# Design review: a minibinder against the bacterial acetolactate synthase small subunit

Target sequence: MRQTLITKVENKPGVLNRVASLFRRRNFNIDSLNVGQTEDPRFSRMTIVVNTKDVDAHKVEANLYKLVNVVDVQDVTGQSALLRELALIKVKAKNGQRAEIANLANIFGAKIIDVAEDSVVVQVASGEEKVNSLVELLRPFTIIELVRTGQVAMMRGSTEGVRHTPGAGGNGYQNGKNH

Starting binder sequence: SEEKRIRSLLKGMAQLAEQLEESKPKVSKELFRILIITYRYAVKLMKDPDNEELKRKFEEASAAFFRVYDRAINQ

Modelled complex:
């Protein structure tokens, strides 16, 4: 089962290491991890995409809450969330191929951000399937280098920090001291 | 021009498939798969514009896209 978790952490030394060590100890397979500062400089936001066995899926959120600097965890899997990633795709571009690559980039709402003698770099910031499709259509030009950030996630709507846990009306937040 | 029309259509299809990525991800994935096929026929057709078989294949692929899309938004 693939899960997307938004994790709010205090900006303290060693927090990223503690998250990584937890996932290693519990054998949770990380597909991607993004971390950056939030609008409140006391906190950072992690977007973690993880693969687990279906029977273990509920354990990921609970384990994250055991970490001392984790202040909020939100599983947004299957919820109304915005998911975006940045990709940079360097492709060979010889013998007039630049025009074809530019047309393809325009179709996908992507941008050419670098032009060299024998290559171009295409930037796309979008959802995963659009990135995957653009990469597939660029393969015939020969992809020299591909860089992908993995997804960042944000819940849709106007309410900050609202959790959407089905059937969880009596358990608004988990007490972070349980094990 | 016919090339501009084809590129505009493909761009619109990519936007429609993208709009469903969060709400109907399996449908969005199918739409992008059909878009890849449609794009490949479009490239061949632009190199051989009088080829009736390529015209037919391009039109069939684009029609399939919109059938899947229309079905998804009416559910």
């Amino acid at each position: 089962m693939r899960q997307t978790l938004i994790t709010k952490v205090e900006n303290k030394p060693g927090v990223l290491n503690r998250v990584a060590s937890l996932f290693r100890r519990r054998n949770f397979n990380i597909d991607s991890l993004n971390v950056g500062q939030t609008e409140d400089p006391r906190f950072s936001r992690m977007t973690i995409v993880v693969n687990t066995k279906d029977v273990d899926a509920h354990k990921v959120e609970a384990n994250l809450y055991k970490l001392v600097n984790v202040v909020d965890v939100q599983d947004v899997t299957g919820q109304s969330a915005l998911l975006r990633e940045l990709a940079l795709i360097k492709v060979k571009a010889k013998n007039g191929q630049r025009a074809e690559i530019a047309n393809l980039a325009n179709i996908f709402g992507a941008k050419i951000i670098d032009v060299a003698e024998d290559s171009v770099v295409v930037q796309v910031a979008s959802g995963e399937e659009k990135v995957n499709s653009l990469v597939e259509l660029l393969r015939p030009f020969t992809i020299i280098e591909l860089v992908r950030t993995g997804q960042v996630a944000m819940m849709r709507g106007s309410t900050e920090g609202v959790r959407h846990t089905p059937g969880a009306g009596g358990n608004g937040y988990q007490n972070g001291k349980n094990h | 021009s016919e090339e501009k029309r084809i590129r505009s259509l493909l761009k619109g299809m990519a936007q429609l498939a993208e709009q469903l990525e969060e709400s109907k991800p399996k449908v969005s994935k199918e739409l992008f798969r059909i878009l890849i096929i449609t794009y490949r026929y479009a490239v061949k057709l632009m190199k051989d514009p009088d080829n009736e078989e390529l015209k037919r294949k391009f039109e069939e692929a684009s029609a399939a896209f919109f059938r899947v899309y229309d079905r998804a938004i009416n559910q």

All structures and outcomes here were computed, so a prediction rather than an assay decided each verdict.

## Mutant 1

Engineered into the starting binder, the first incumbent, p.Ala14Phe, p.Glu22Asp and p.Lys29Arg loosened predicted binding. Phe14 packed against target Ile107 and Phe108, and Arg29 gained a salt bridge to target Glu129. However, Asp22 lost the hydrogen bond to target Leu83 and the salt bridge to Arg156. Binder Phe32 and Leu35 also left target Phe108, possibly crowded out by the new ring.

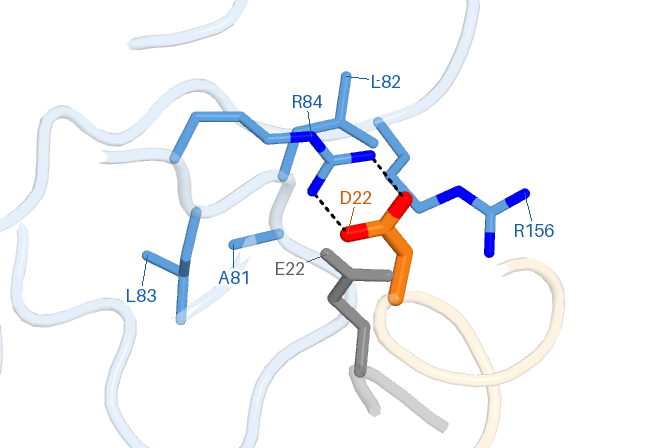
Binder p.Glu22Asp, with the old side chain gray, the new one orange, and target residues including Leu83, Arg84 and Arg156 blue. Dashes in these pictures mark polar contacts in a single prediction; the text goes by what most predictions agree on, which may be fewer bonds.

## Mutant 2

As a result of p.Phe32Thr and p.Arg40Gln, predicted affinity fell sharply. On helix 2, Phe32 had nestled among target Phe108, Glu129, Lys130 and Ser133, while Arg40 had paired with target Glu136. The mutant could not be placed reliably, plausibly because it lacked both the ring and the charge.

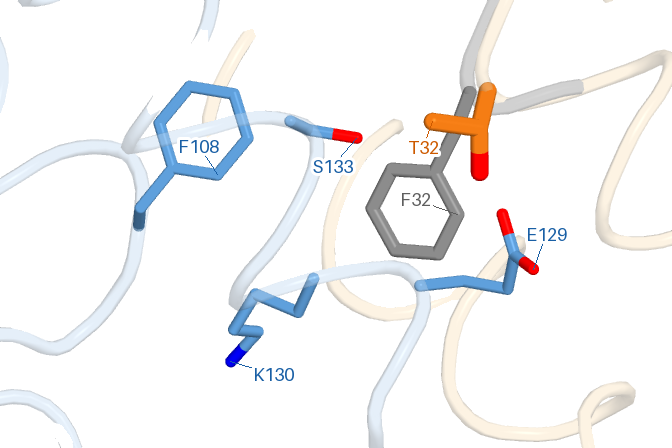
Binder p.Phe32Thr with target Phe108, Glu129, Lys130 and Ser133.

## Mutant 3

Once the binder acquired p.Glu21Ile and p.Leu35Gln, the complex was predicted to be much less stable. Ile21, on helix 1, could not replace glutamate's hydrogen bonds to the target backbone at Glu128 and Glu129. Gln35 only grazed target Phe108, where leucine had packed. Each mutation probably gave its site the less suitable polarity.

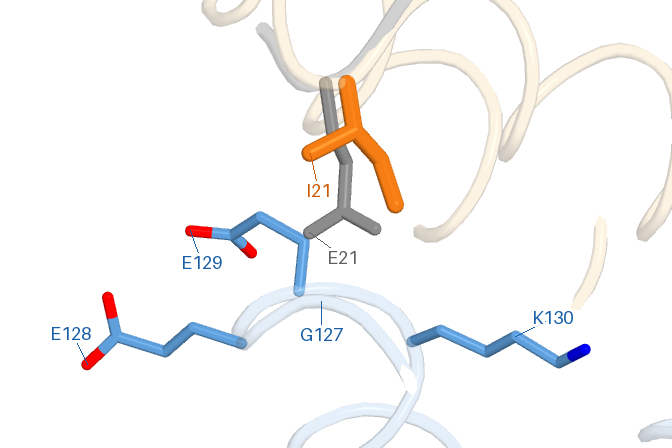
Binder p.Glu21Ile beside target Gly127 through Lys130.

## Mutant 4

Against the target, the p.Leu10Val, p.Lys11Arg and p.Lys29Leu mutant was predicted to perform far worse than the incumbent. Binder Leu10 and Lys11 had covered target Ile107, and binder Lys29 had rested against target Glu129. No dependable arrangement emerged, leaving the cause unresolved.

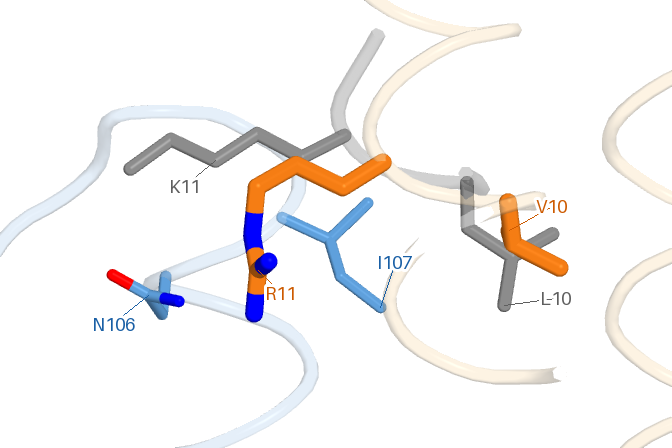
Binder p.Lys11Arg and p.Leu10Val with target Asn106 and Ile107.

## Mutant 5

Three mutations were made to the binder: p.Leu10Lys, p.Glu22Gln and p.Lys29Arg. The predicted outcome was a steep decline in binding. The mutant's placement was uncertain, but likely liabilities were a charge beside hydrophobic target Ile107 and removal of the acid that had paired with target Arg84 and Arg156.

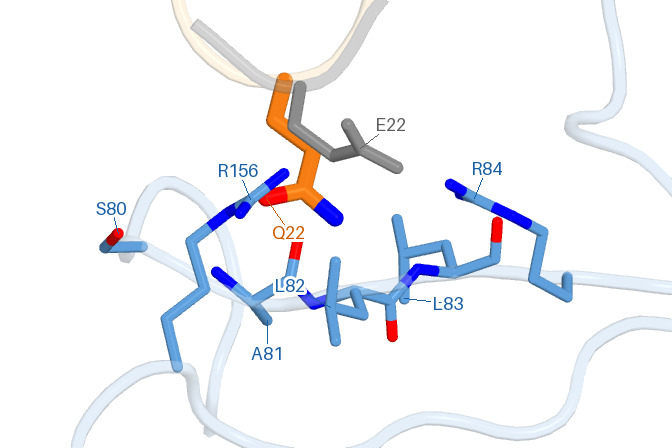
Binder p.Glu22Gln, overlaid on the earlier design's pose, near target Leu82, Arg84 and Arg156.

## Mutant 6

Introduced into the incumbent, p.Lys11Arg and p.Leu35Ala greatly loosened predicted binding. Arg11 stayed against target Ile107 but lost the hydrogen bond to Asn106. Ala35 appeared too short to reach target Phe108, and new packing there by binder Ala14 evidently did not compensate.

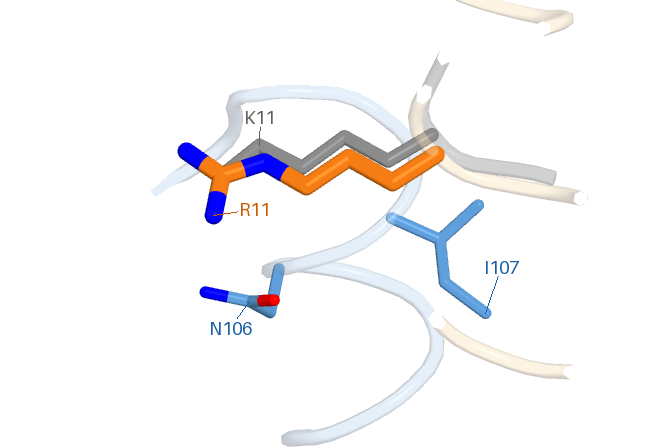
Binder p.Lys11Arg with target Asn106 and Ile107.

## Mutant 7

As a result of p.Lys11Gln, p.Glu22Gln and p.Tyr39Ile, predicted affinity dropped. Gln11 hydrogen-bonded to the backbone of target Asn106, but neutral Gln22 gave up the salt bridges to target Arg84 and Arg156. Ile39 exchanged target Leu104 for Phe108, and binder Arg7 left target Asn103. These costs could not be separated.

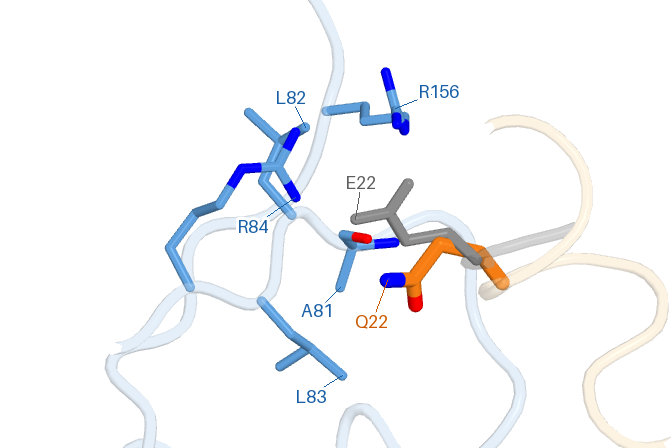
Binder p.Glu22Gln near target Leu83, Arg84 and Arg156.

## Mutant 8

With p.Glu18Asp and p.Glu22Ala in the binder, the complex was expected to be about as stable as before. Ala22 surrendered glutamate's salt bridges, while Asp18 switched its own from target Lys130 to Arg84. A neighboring acid may therefore have covered for the missing one. The starting design remained the incumbent.

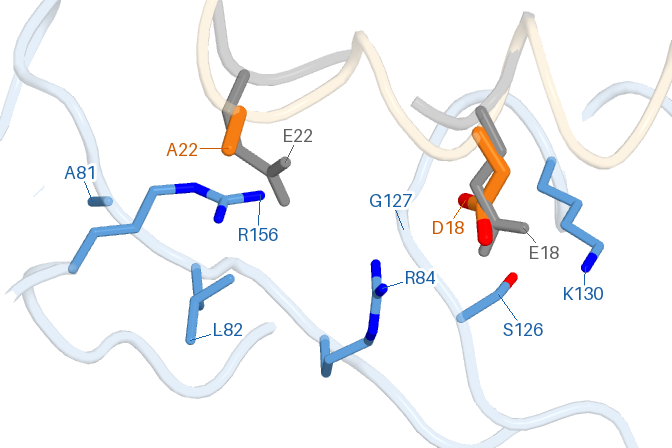
Binder p.Glu22Ala and p.Glu18Asp with target Arg84, Lys130 and Arg156.

## Mutant 9

The p.Lys11Arg and p.Leu35His mutant performed worse than the incumbent in the prediction. Arg11 again lacked the hydrogen bond to target Asn106. His35 maintained contact with target Phe108, but binder Phe32 lost it, suggesting that the more polar ring was an imperfect substitute for leucine.

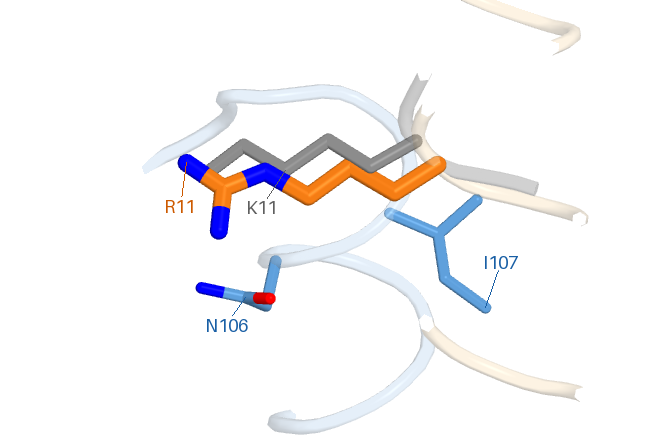
Binder p.Lys11Arg beside target Asn106 and Ile107.

## Mutant 10

The binder received p.Glu18Val, p.Glu21Leu and p.Glu22Ile. The outcome was a large decline in predicted binding, with no trustworthy placement. The glutamates had engaged target Lys130, Arg84, Arg156 and nearby backbone groups. Hydrocarbon side chains presumably left this polar patch without partners.

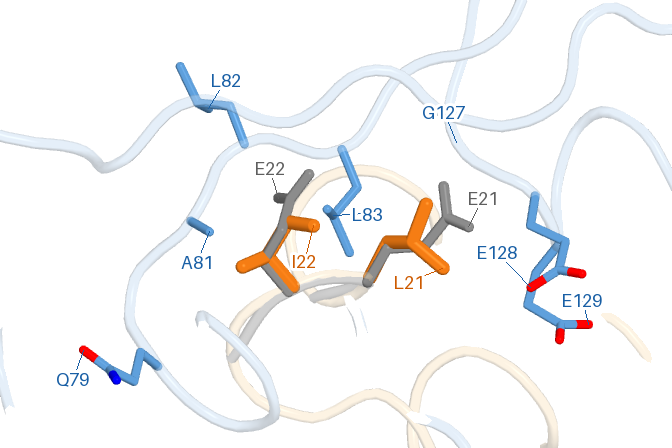
Binder p.Glu21Leu and p.Glu22Ile, overlaid on the earlier design's pose, near target Leu82, Leu83 and Gly127 through Glu129.

## Mutant 11

Engineered into the incumbent, p.Glu21Gln and p.Glu22Asp tightened predicted binding, and both were carried forward. Gln21 traded backbone hydrogen bonds at target Glu128 and Glu129 for one at Gly127, and leaned on Arg84. Asp22 kept the salt bridge to target Arg84, though not to Arg156, while binder Glu18 gained a hydrogen bond to target Ser126.

Removing a negative charge near the target's glutamates while retaining hydrogen bonding may have helped. Asp22 had also appeared in the unsuccessful first mutant, but neither mutation was tested alone.

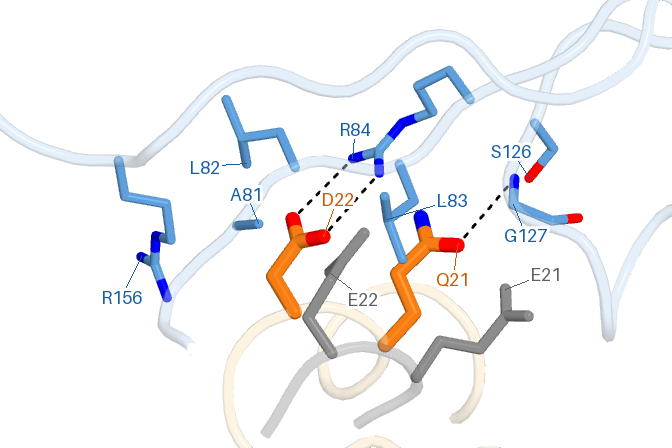
Binder p.Glu22Asp and p.Glu21Gln with target Arg84, Ser126, Gly127 and Arg156.

## Mutant 12

As a result of p.Arg7Met, p.Lys11Arg and p.Ile36Leu, predicted affinity fell below that of the new incumbent. Met7 contacted target Ile107 instead of Asn103, and this time Arg11 kept the hydrogen bond to target Asn106. Target Glu136 lost both its packing with binder position 36 and its salt bridge to binder Arg40, a plausible source of the decline.

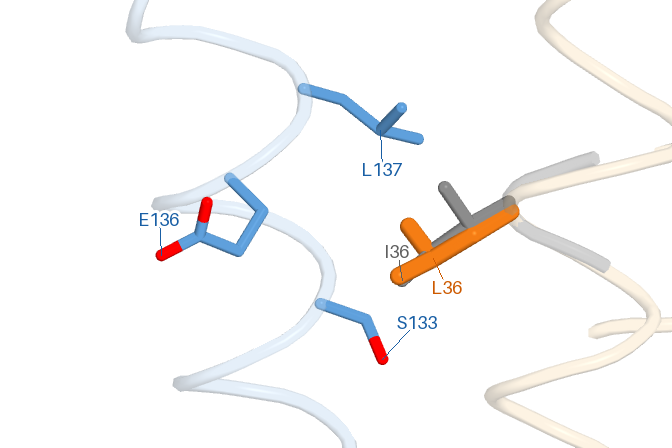
Binder p.Ile36Leu with target Ser133, Glu136 and Leu137.

## Mutant 13

Once the binder acquired p.Lys11His and p.Gln21Ala, the modelled complex was less stable. His11 hydrogen-bonded to the target backbone at Asn106 and Ile107 but lacked lysine's packing. Ala21 made no lasting contact, and binder Glu18 released target Ser126, undoing the interactions gained in mutant 11.

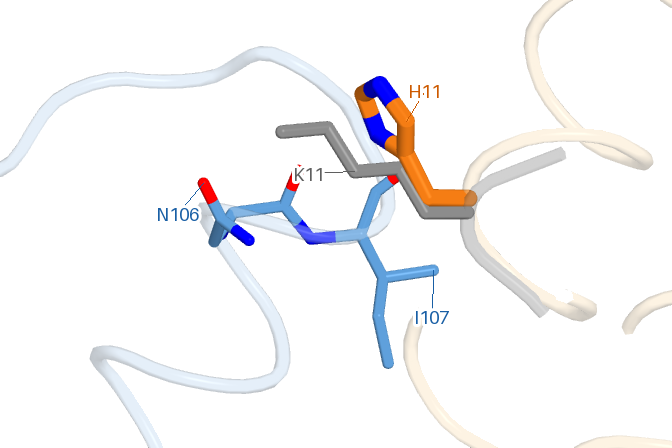
Binder p.Lys11His with target Asn106 and Ile107.

## Mutant 14

Against the target, the p.Gln21Val and p.Asp22Ser mutant was predicted to fare far worse than the incumbent. Val21 lost the hydrogen bond to target Gly127, and Ser22 traded its salt bridge for a hydrogen bond to the backbone of target Ala81. Binder Glu18 shifted its polar contacts from target Ser126 and Lys130 to Arg84 and Gly127. A similar switch had been tolerated in mutant 8, perhaps because binder position 21 was still polar.

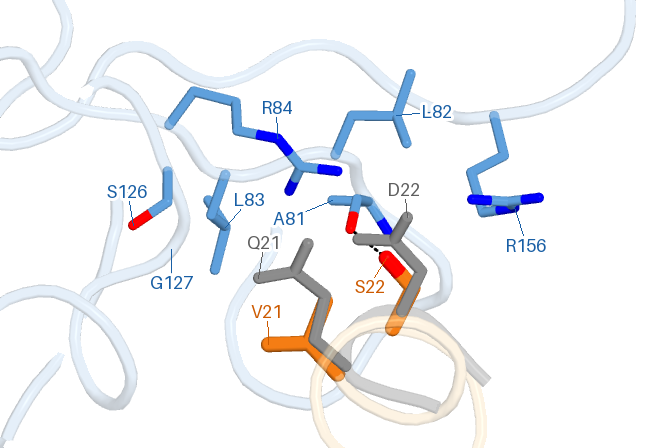
Binder p.Asp22Ser and p.Gln21Val with target Ala81, Arg84, Gly127 and Arg156.

## Mutant 15

Three mutations were made in helix 2: p.Phe32Tyr, p.Leu35Trp and p.Arg40Glu. The predicted outcome for binding was a decline. Tyr32 retained phenylalanine's partners, and Trp35 spread across target Leu104, Ile107, Phe108 and Leu137. Its bulk may have displaced helix 1, since binder Leu10 left target Ile107 and binder Lys11 lost its hydrogen bond. Glu40 could not pair with like-charged target Glu136.

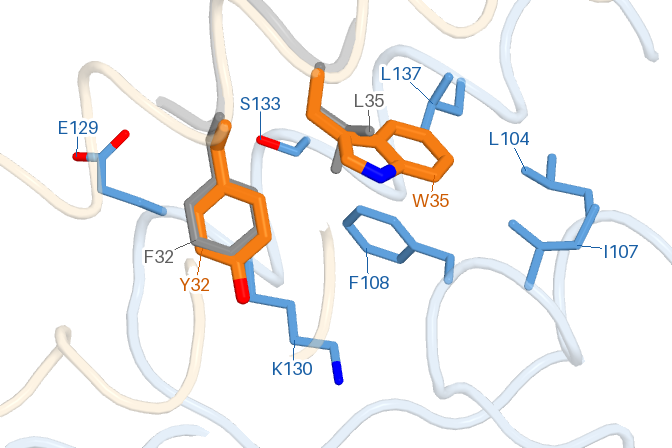
Binder p.Phe32Tyr and p.Leu35Trp with target Leu104, Ile107, Phe108, Ser133 and Leu137.

## Mutant 16

Built into the incumbent, p.Ala14Lys, p.Lys29Arg and p.Leu35Glu severely weakened predicted binding. No reliable complex was available to inspect. Binder positions 14 and 35 had faced target Ile107 and Phe108, so the cost of burying charges against that hydrophobic surface was a reasonable suspect.

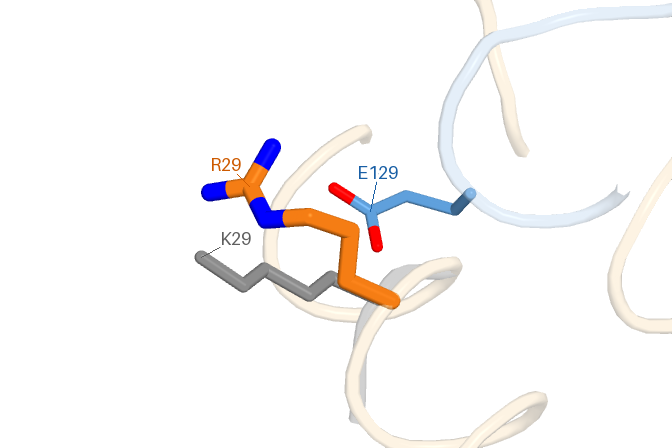
Binder p.Lys29Arg, overlaid on the earlier design's pose, beside target Glu129.

## Mutant 17

As a result of p.Arg7Ala, p.Leu10Ser and p.Ile36Ala, much predicted affinity was lost. Ala7 no longer reached target Asn103, although Ser10 still touched target Ile107. Ala36 kept target Leu137 but lost Ser133 and Glu136. The smaller side chains probably thinned the packing more than a new backbone hydrogen bond from binder Phe32 to target Ser133 could offset.

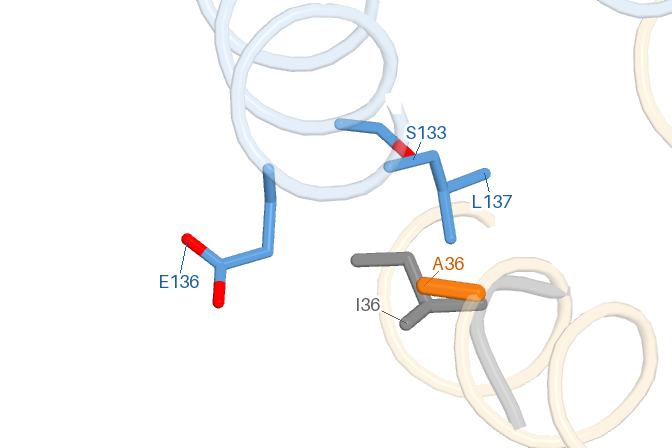
Binder p.Ile36Ala with target Ser133, Glu136 and Leu137.

## Mutant 18

With p.Leu9Thr, p.Leu16Asn and p.Ile36Val in the binder, the complex was predicted to be more stable, and all three were kept. Positions 9 and 16 had no persistent target contact before or after. Val36 retained target Ser133 and Leu137 but no longer reached Glu136. The contacts did not explain the gain.

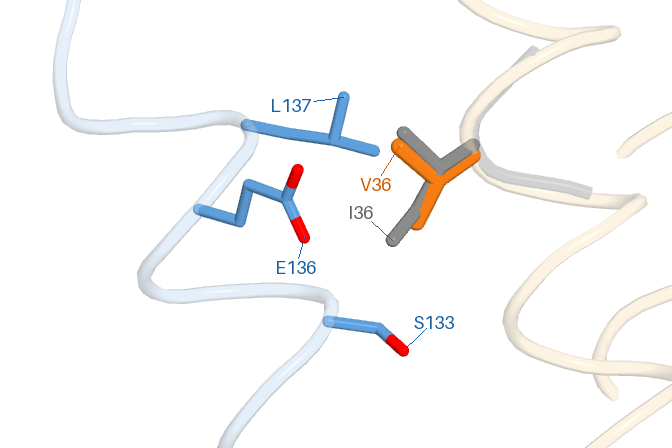
Binder p.Ile36Val with target Ser133, Glu136 and Leu137.

## Final design and the target's preferences

Mutant 18 was the best design overall, combining p.Leu9Thr, p.Leu16Asn, p.Glu21Gln, p.Glu22Asp and p.Ile36Val. Its interface was modelled with confidence, and its predicted binding far surpassed that of the starting design.

Final binder sequence: SEEKRIRSTLKGMAQNAEQLQDSKPKVSKELFRILVITYRYAVKLMKDPDNEELKRKFEEASAAFFRVYDRAINQ

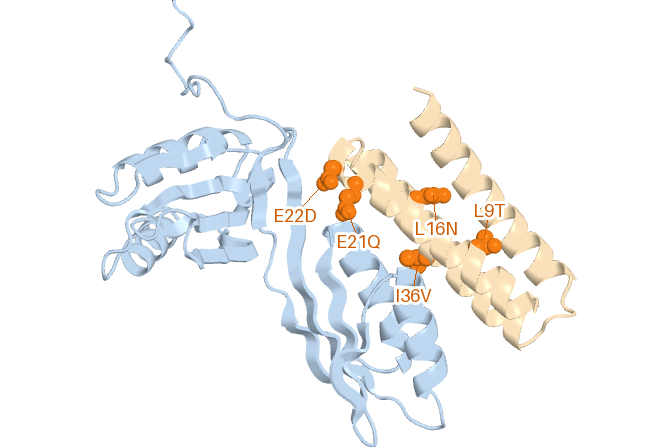
The final complex, with the target pale blue, the binder pale orange, and side chains that differ from the start as orange spheres.

The predictions favored hydrophobic coverage of target Leu104, Ile107, Phe108 and Leu137, supplied by binder Leu10, a small Ala14, Leu35, aromatic Phe32 and Tyr39, and a beta-branched valine or isoleucine at 36.

Around that core, they favored polar partners: binder Glu18 for target Ser126 and Lys130, neutral Gln21 for the target backbone at Gly127, and an acid such as Asp22 for target Arg84. Binder Arg7, Lys11, Lys29 and Arg40 lined the rim, meeting target Asn103, Asn106, Glu129 and Glu136, respectively.

Because every mutant combined mutations, these preferences remained inferences. The predictions disfavored charged or polar replacements at binder positions 10 and 35, alanine at 35 or 36, nonpolar residues at 21, and loss of the positive charge at 40. Mutants with large rings at 14 or 35 also fell behind, gaining local contacts while established ones disappeared elsewhere.